Researcher: The target is a four helix bundle protein from Bacteroidota: MASIRILKKDINRLAFNLLQDCFAYRHYSSDLSEDRFDDVIRKVVLLRNDLILRTNHPEADADSPTLKEHYKQVQLDLIKLLEVVDDLKK

The starting design is a 64-residue minibinder: GIEEIRAEIAEYQAKQAVVVAKIMALLEADDDSDGAKEFAELIKELLFHWRKEIRLEKELKALQ

A model of the two together, with the target as the first chain:
């Protein structure tokens, strides 16, 4: 199994890079809604915190049969971060 | 005036840069804490400065 420390670093780096992308995007969009931008930023925060919590507490996962499948699901859910940020650009 | 508004915009942009640096340091730290409260508070601070900048940019546009 990959190091939990490496997974947490991947989660944090992705979340922060996406936040930076959001702030860069606001620079190019003159009609971006403040509420929409705020909502996307808050969703990224909530998802990052959820993924970190799940990485630190696999014992709270009632749905995964093994630790391997638990961490695989956490890794797959990184895609949700990308989806939230993509919604800003539509 | 216009130049005063531009100076205020630059001040909030500088404050955003400081908060971004704090977020980078938090997320790059190699400790075992989850940092969830600290991350959320820093993001709230970032959004606060961003909202101030956007309001000022709208005021500046209205004067031009």

Where do they meet?

Modeller: The binder lays two helices and their connecting loop on a helical surface. There the target's hydrophobic Phe16, Leu19, Phe23, Phe37, Ile41 and Val45 lie among charged and polar residues. Every structure and binding outcome here comes from prediction rather than measurement.

Researcher: With the starting design as the incumbent, would changing Asp34 to His weaken binding?

Modeller: Yes, it is predicted to bind less well. Asp34, in the binder's loop, makes a backbone hydrogen bond to the target's Arg48. The variant has no reliable pose, so histidine's contacts are unknown.

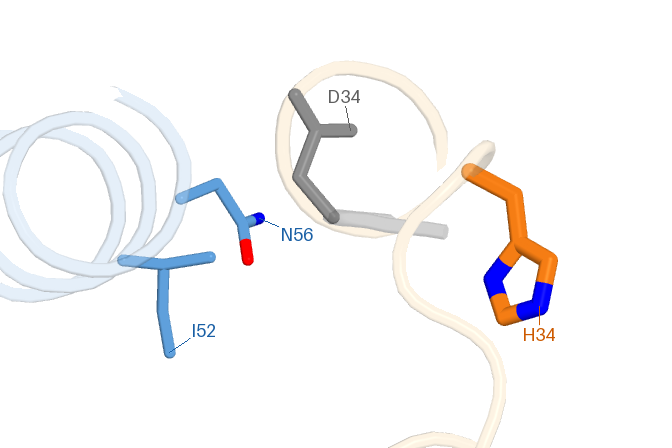
Asp34 to His, overlaid on the incumbent's pose, with the old side chain gray, the new one orange and the target's Ile52 and Asn56 blue. In every panel, a dashed line is a polar contact in that particular model; the text goes by what most predictions agree on, which may be fewer bonds.

Researcher: Would Ala36 to Gln tighten or loosen the grip?

Modeller: Loosen it, by the prediction. Ala36, on the binder's second helix, rests against the target's Asn49 and makes a backbone hydrogen bond to it. Glutamine's placement is uncertain, but so close an approach may suit a small residue.

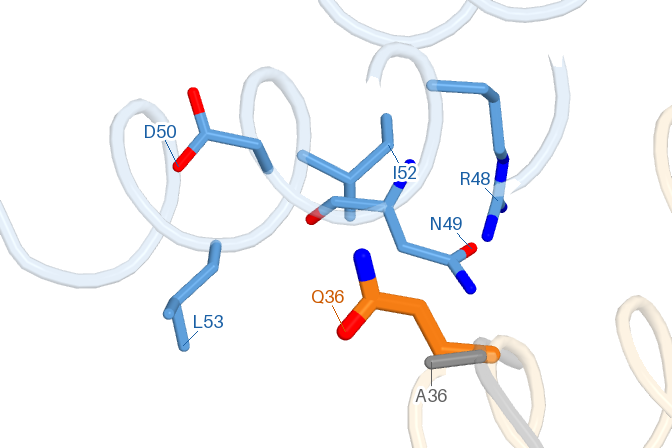
Ala36 to Gln, overlaid on the incumbent's pose, with the target's Arg48, Asn49 and Ile52.

Researcher: What is the expected outcome of Gln16 to Leu?

Modeller: Probably diminished binding. Gln16, on the binder's first helix, has no lasting contact with the target, and the variant cannot be placed confidently. The contacts don't explain this loss.

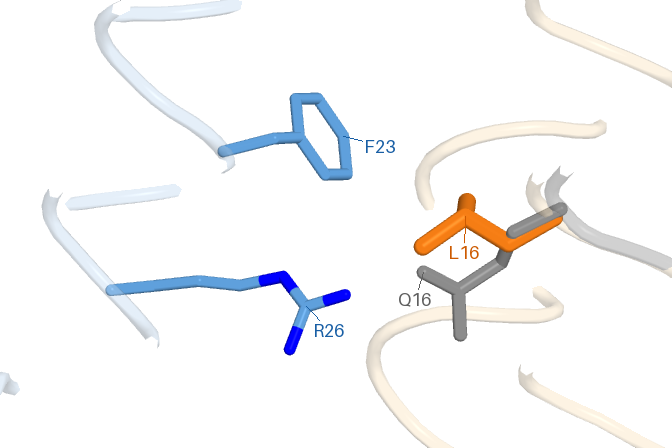
Gln16 to Leu, overlaid on the incumbent's pose, with the target's Phe23 and Arg26.

Researcher: How does Asp30 to Tyr affect affinity?

Modeller: Predicted affinity decreases. The loop's Asp30 forms a salt bridge with the target's Arg5. Tyrosine's position is unsettled, but it lacks the negative charge for that pairing, a plausible cause.

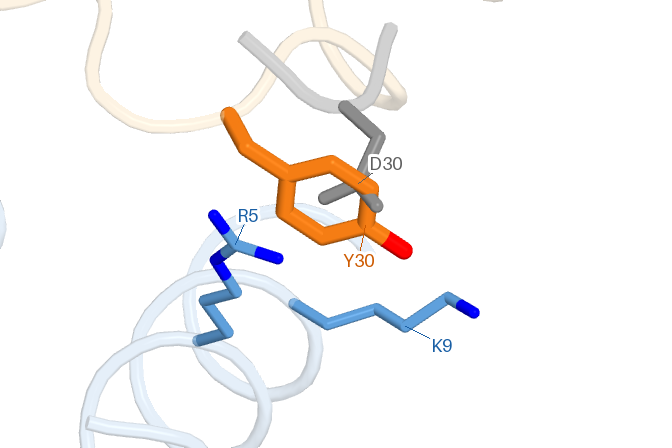
Asp30 to Tyr, with the target's Arg5 and Lys9.

Researcher: Does Phe39 to Val compromise binding relative to the incumbent?

Modeller: Yes, it is expected to. Phe39, on the second helix, lies against the target's Leu19, Val45 and Arg48. No dependable pose emerges, though valine may be too short to reach that surface.

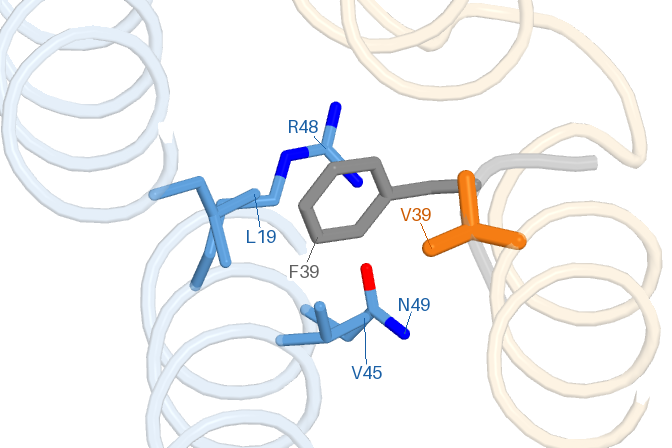
Phe39 to Val, with the target's Leu19, Val45 and Arg48.

Researcher: Do Ile23 to Lys, Gly35 to Asn and Ile43 to Arg together improve or worsen binding?

Modeller: They worsen predicted binding. The binder's Ile23 and Ile43 touch the target's Phe16 and Val45 respectively, while the loop's Gly35 grazes its Arg48. Putting charges against hydrophobic side chains is usually costly, but the new pose is uncertain and no single change can be blamed.

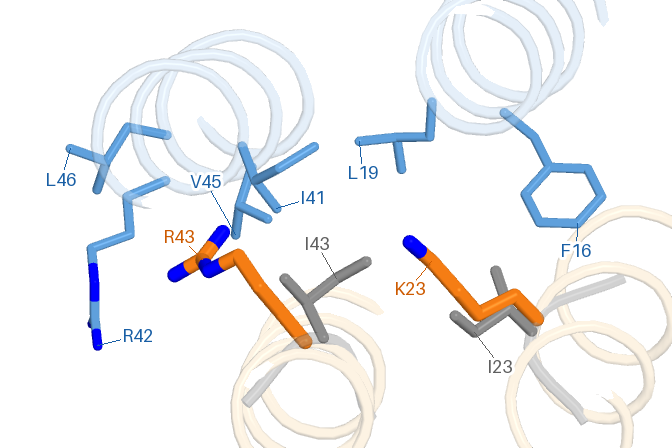
Ile43 to Arg and Ile23 to Lys, overlaid on the incumbent's pose, with the target's Phe16, Leu19, Ile41 and Val45.

Researcher: Would a variant with Ala7 to Lys, Asp30 to Glu and Ala40 to Lys bind less well than the incumbent?

Modeller: Yes, less well, as modelled. The binder's Ala7 has no stable contact, Asp30 pairs with the target's Arg5, and Ala40 brushes the target's Val45. Glutamate keeps the charge but lengthens the reach, and lysine may sit poorly by Val45. Without a trustworthy pose or separate trials, the cause stays open.

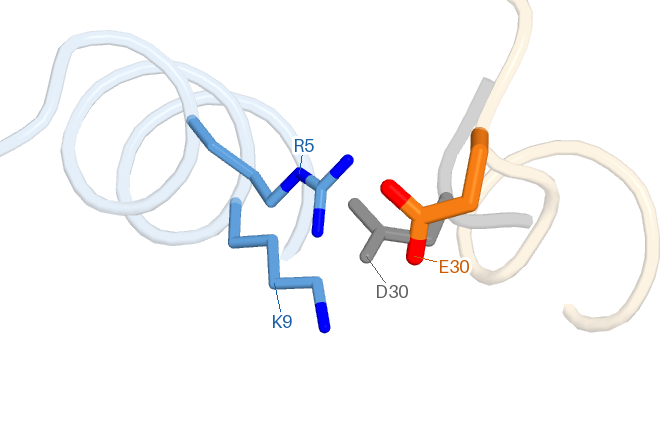
Asp30 to Glu, overlaid on the incumbent's pose, with the target's Arg5 and Lys9.

Researcher: Would Asp34 to Lys tighten or loosen the grip?

Modeller: The predicted grip loosens. A positive charge replaces a negative one beside the backbone hydrogen bond to the target's Arg48. Repulsion is possible, though the new contacts are unresolved.

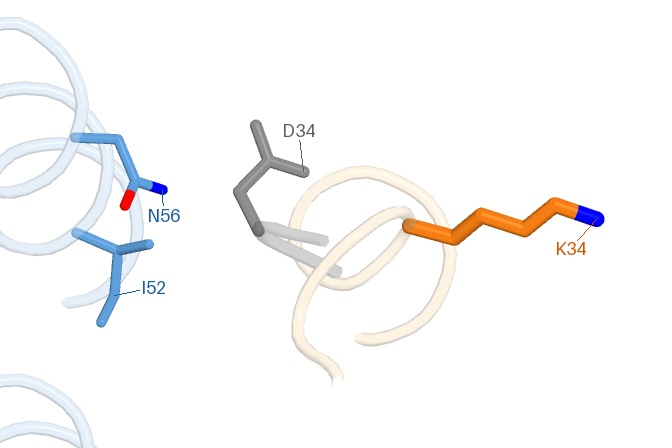
Asp34 to Lys, overlaid on the incumbent's pose, with the target's Ile52 and Asn56.

Researcher: What should we expect from Phe39 to Met?

Modeller: Probably weaker binding. Methionine is hydrophobic, but its flexible, unbranched chain may fit the target's Val45 and Arg48 less snugly. That is an inference, since the variant has no firm placement.

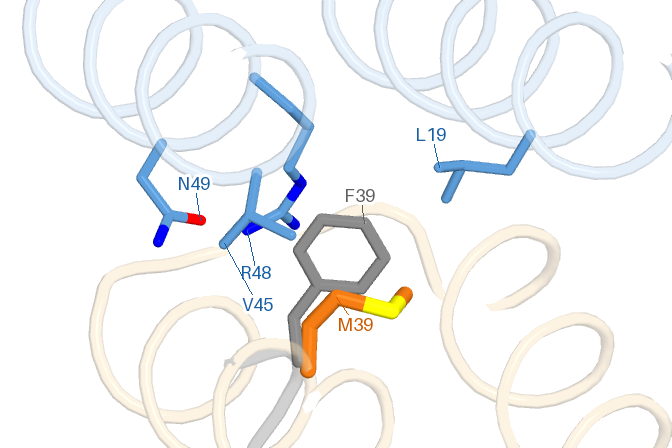
Phe39 to Met, overlaid on the incumbent's pose, with the target's Leu19, Val45 and Arg48.

Researcher: What does Ala36 to Pro do to affinity?

Modeller: Computed affinity falls. Proline lacks an amide hydrogen and constrains the backbone, so it might disturb the hydrogen bond to the target's Asn49. The pose is too uncertain to confirm this.

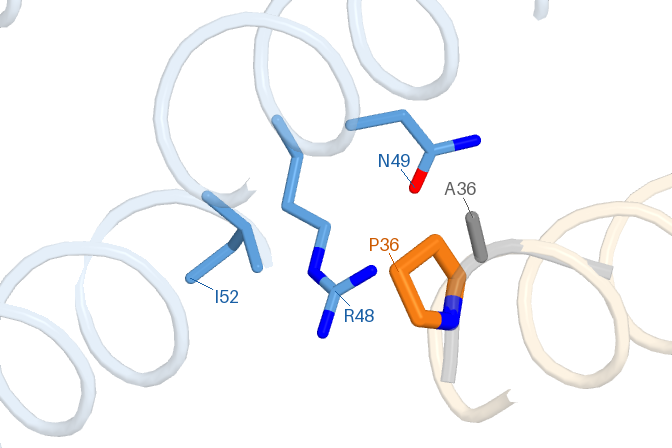
Ala36 to Pro, overlaid on the incumbent's pose, with the target's Arg48, Asn49 and Ile52.

Researcher: Does Asp34 to Leu compromise binding?

Modeller: No, it is predicted to roughly match the incumbent, which stays. Whether the backbone bond to the target's Arg48 survives is unclear without a reliable pose. Negative charge seems dispensable here, but the contacts don't explain why leucine fares better than histidine.

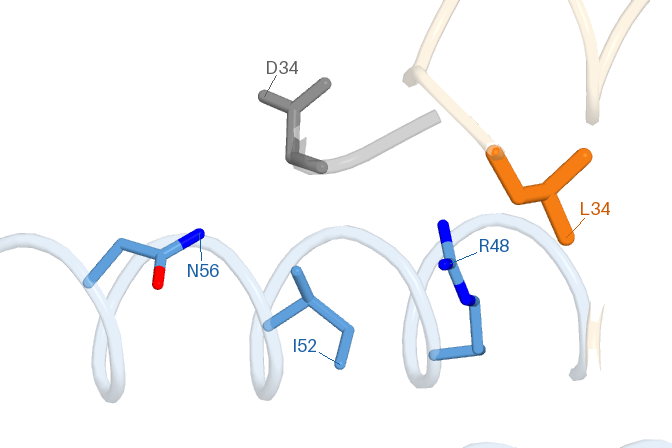
Asp34 to Leu, overlaid on the incumbent's pose, with the target's Arg48, Ile52 and Asn56.

Researcher: Can you tell me whether Leu27 to Gln improves or worsens binding?

Modeller: It worsens modelled binding. Leu27, on the first helix, nestles against the target's Asn12 and Phe16. Glutamine cannot be located with confidence, but a polar amide is probably a poorer partner for that ring.

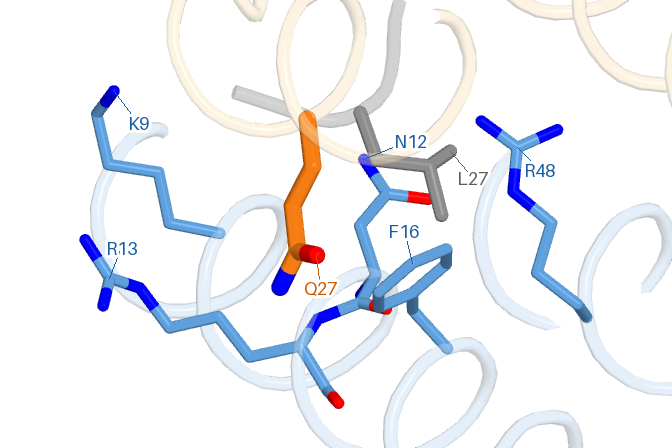
Leu27 to Gln, with the target's Asn12, Arg13 and Phe16.

Researcher: Would the Val20 to Thr variant bind less well than the incumbent?

Modeller: No, it is predicted to bind far better, and becomes the incumbent. On the first helix, both residues touch the target's Phe16. Threonine keeps valine's branched shape while swapping a methyl for a hydroxyl, but the unchanged contact doesn't explain so large a gain.

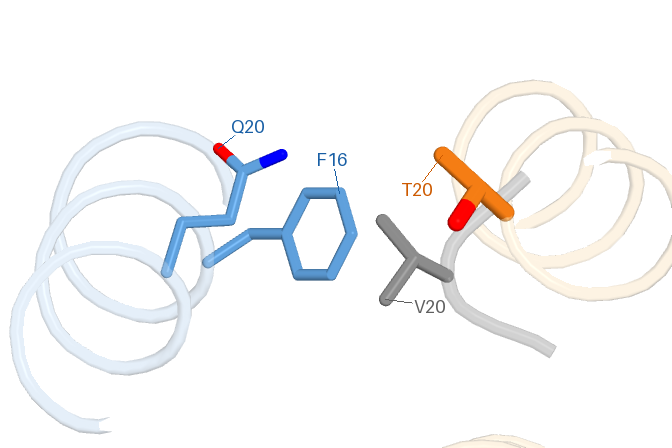
Val20 to Thr, with the target's Phe16 and Gln20.

Researcher: Would Trp50 to Phe tighten or loosen the grip?

Modeller: Tighten it greatly, by the prediction, so the change is kept. Either ring, on the second helix, meets the target's Phe23, Arg26, His27 and Phe37. Elsewhere, the binder's Glu57 gains a hydrogen bond to His27, while its Asp30 loses packing against the target's Arg5. The smaller ring may let the helix settle more comfortably.

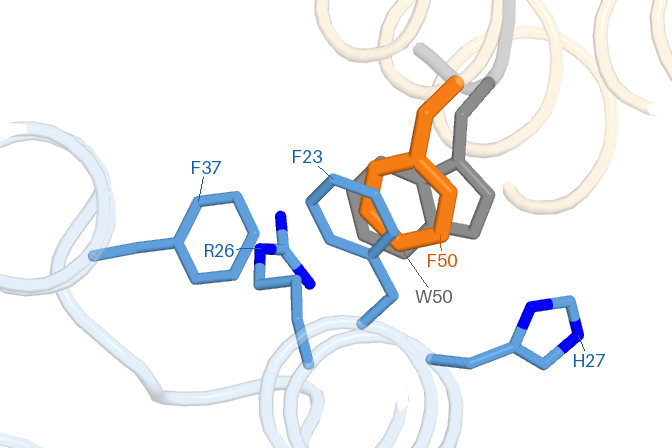
Trp50 to Phe, with the target's Phe23, Arg26, His27 and Phe37.

Researcher: What is the expected outcome of Arg51 to Asn?

Modeller: Probably improved binding, and it is carried forward. Arg51, on the second helix, forms salt bridges with the target's Glu34 and Asp38, whereas asparagine leans on Glu34 and hydrogen bonds to Asp38. The binder's Arg55 now pairs with Glu34, and its Leu47 and Ile54 reach the target's Asp38 and Arg26 respectively. A shorter residue may allow this rearrangement, although the binder's Phe39 and Ile43 lose touch with the target's Leu19.

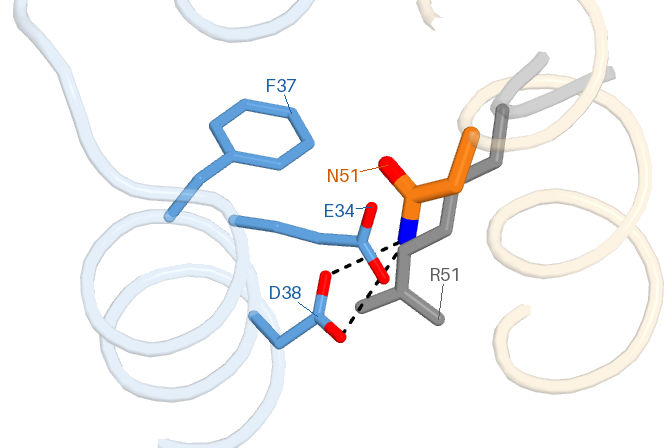
Arg51 to Asn, with the target's Glu34, Phe37 and Asp38.

Researcher: How does Phe50 to His affect affinity?

Modeller: There is no discernible effect on predicted affinity, so the incumbent stays. Histidine keeps phenylalanine's neighbours, suggesting either compact ring fits. The binder's Phe39 regains the target's Leu19, Asn51 hydrogen bonds to the target's Arg26, and the binder's Lys58 no longer sits near that like charge, all without clear net benefit.

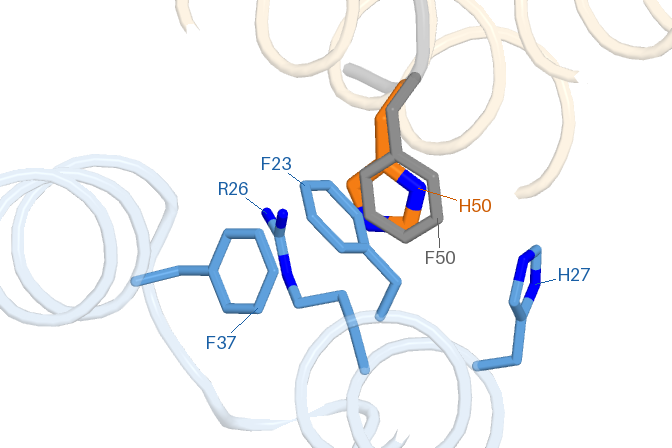
Phe50 to His, with the target's Phe23, Arg26, His27 and Phe37.

Researcher: Do Phe39 to Leu, Lys44 to Glu and Phe50 to His together compromise binding?

Modeller: No, they are a predicted improvement, and all are kept. Leu39 preserves the contacts with the target's Val45 and Arg48. Further along the second helix, where lysine has no steady partner, Glu44 forms a salt bridge with the target's Arg42. His50 keeps the ring contacts and adds a hydrogen bond to the target's Arg26.

The binder's Ile43 and Leu47 also pack more widely, while its Asp34 and Ala36 lose hydrogen bonds to the target's Asn56 and Asn49. The charge reversal is an appealing explanation, since His50 alone looks neutral, but no trial isolates it.

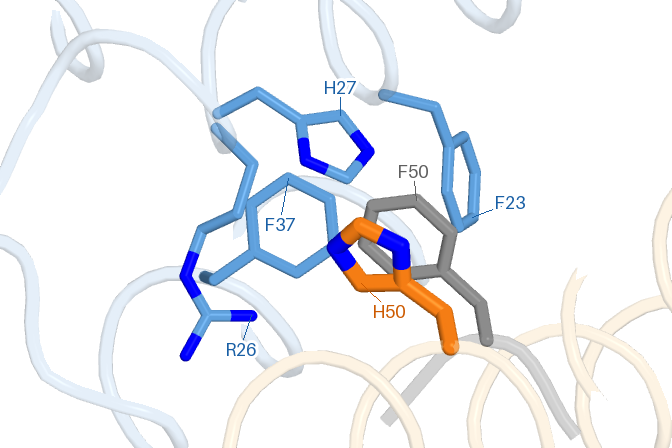
Phe50 to His, with the target's Phe23, Arg26, His27 and Phe37.

Researcher: Do Ala36 to Tyr, His50 to Val and Asn51 to His together improve or worsen binding?

Modeller: They greatly worsen predicted binding, so the incumbent stays. Tyr36 extends from the target's Asn49 to its Ile52 and Leu53, but Val50 retains only the target's Phe23. His51 keeps the target's Glu34 and Asp38 and adds its Phe37, yet neither position 50 nor 51 now hydrogen bonds to Arg26. The binder's Glu28 also loses its salt bridge to the target's Arg13, and Leu47 its contact with the target's Arg42. Losing the ring at 50 may matter, but the changes cannot be separated.

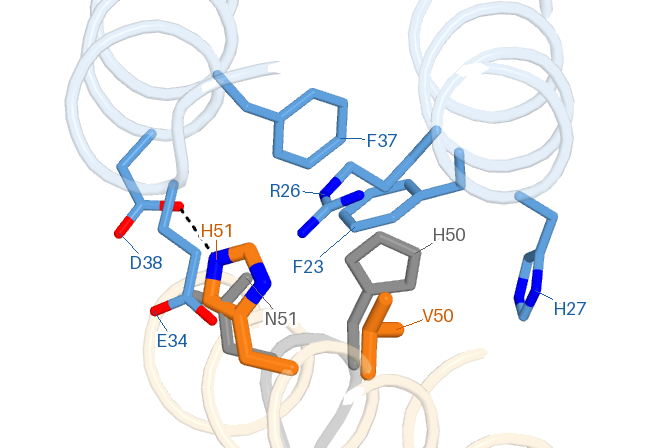
Asn51 to His and His50 to Val, with the target's Phe23, Arg26, Glu34, Phe37 and Asp38.

Researcher: Which design is best overall?

Modeller: The one carrying Thr20, Leu39, Glu44, His50 and Asn51, predicted to bind far better than the start, with a confidently modelled interface: GIEEIRAEIAEYQAKQAVVTAKIMALLEADDDSDGAKELAELIEELLFHHNKEIRLEKELKALQ

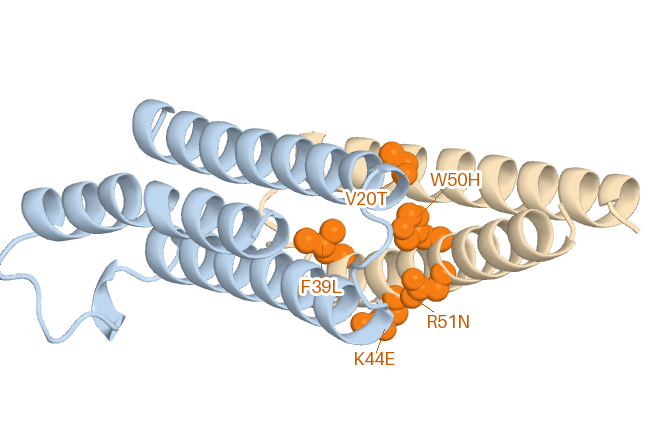
The final complex, with the target pale blue, the binder pale orange and side chains that differ from the start as orange spheres.

Researcher: What does this target want from a binder?

Modeller: The predictions favor surrounding the target's Phe16 with the binder's Thr20 and hydrophobic Ile23, Met24 and Leu27. On the second helix, Leu39, Ile43, Leu46 and Leu47 cover the hydrophobic surface from the target's Val45 to its Phe23. Position 50 does best with a compact ring, phenylalanine or histidine, and 51 with a short, polar asparagine. Acidic residues at binder positions 28, 30 and 44 meet the target's Arg13, Arg5 and Arg42, while Arg55 pairs with the target's Glu34.

In the binder, the predictions disfavor leucine at 16, glutamine at 27, tyrosine at 30, histidine or lysine at 34, glutamine or proline at 36, and valine or methionine at 39. Positive charges at 23, 40 or 43 and valine at 50 also look risky, though only on the evidence of combined changes.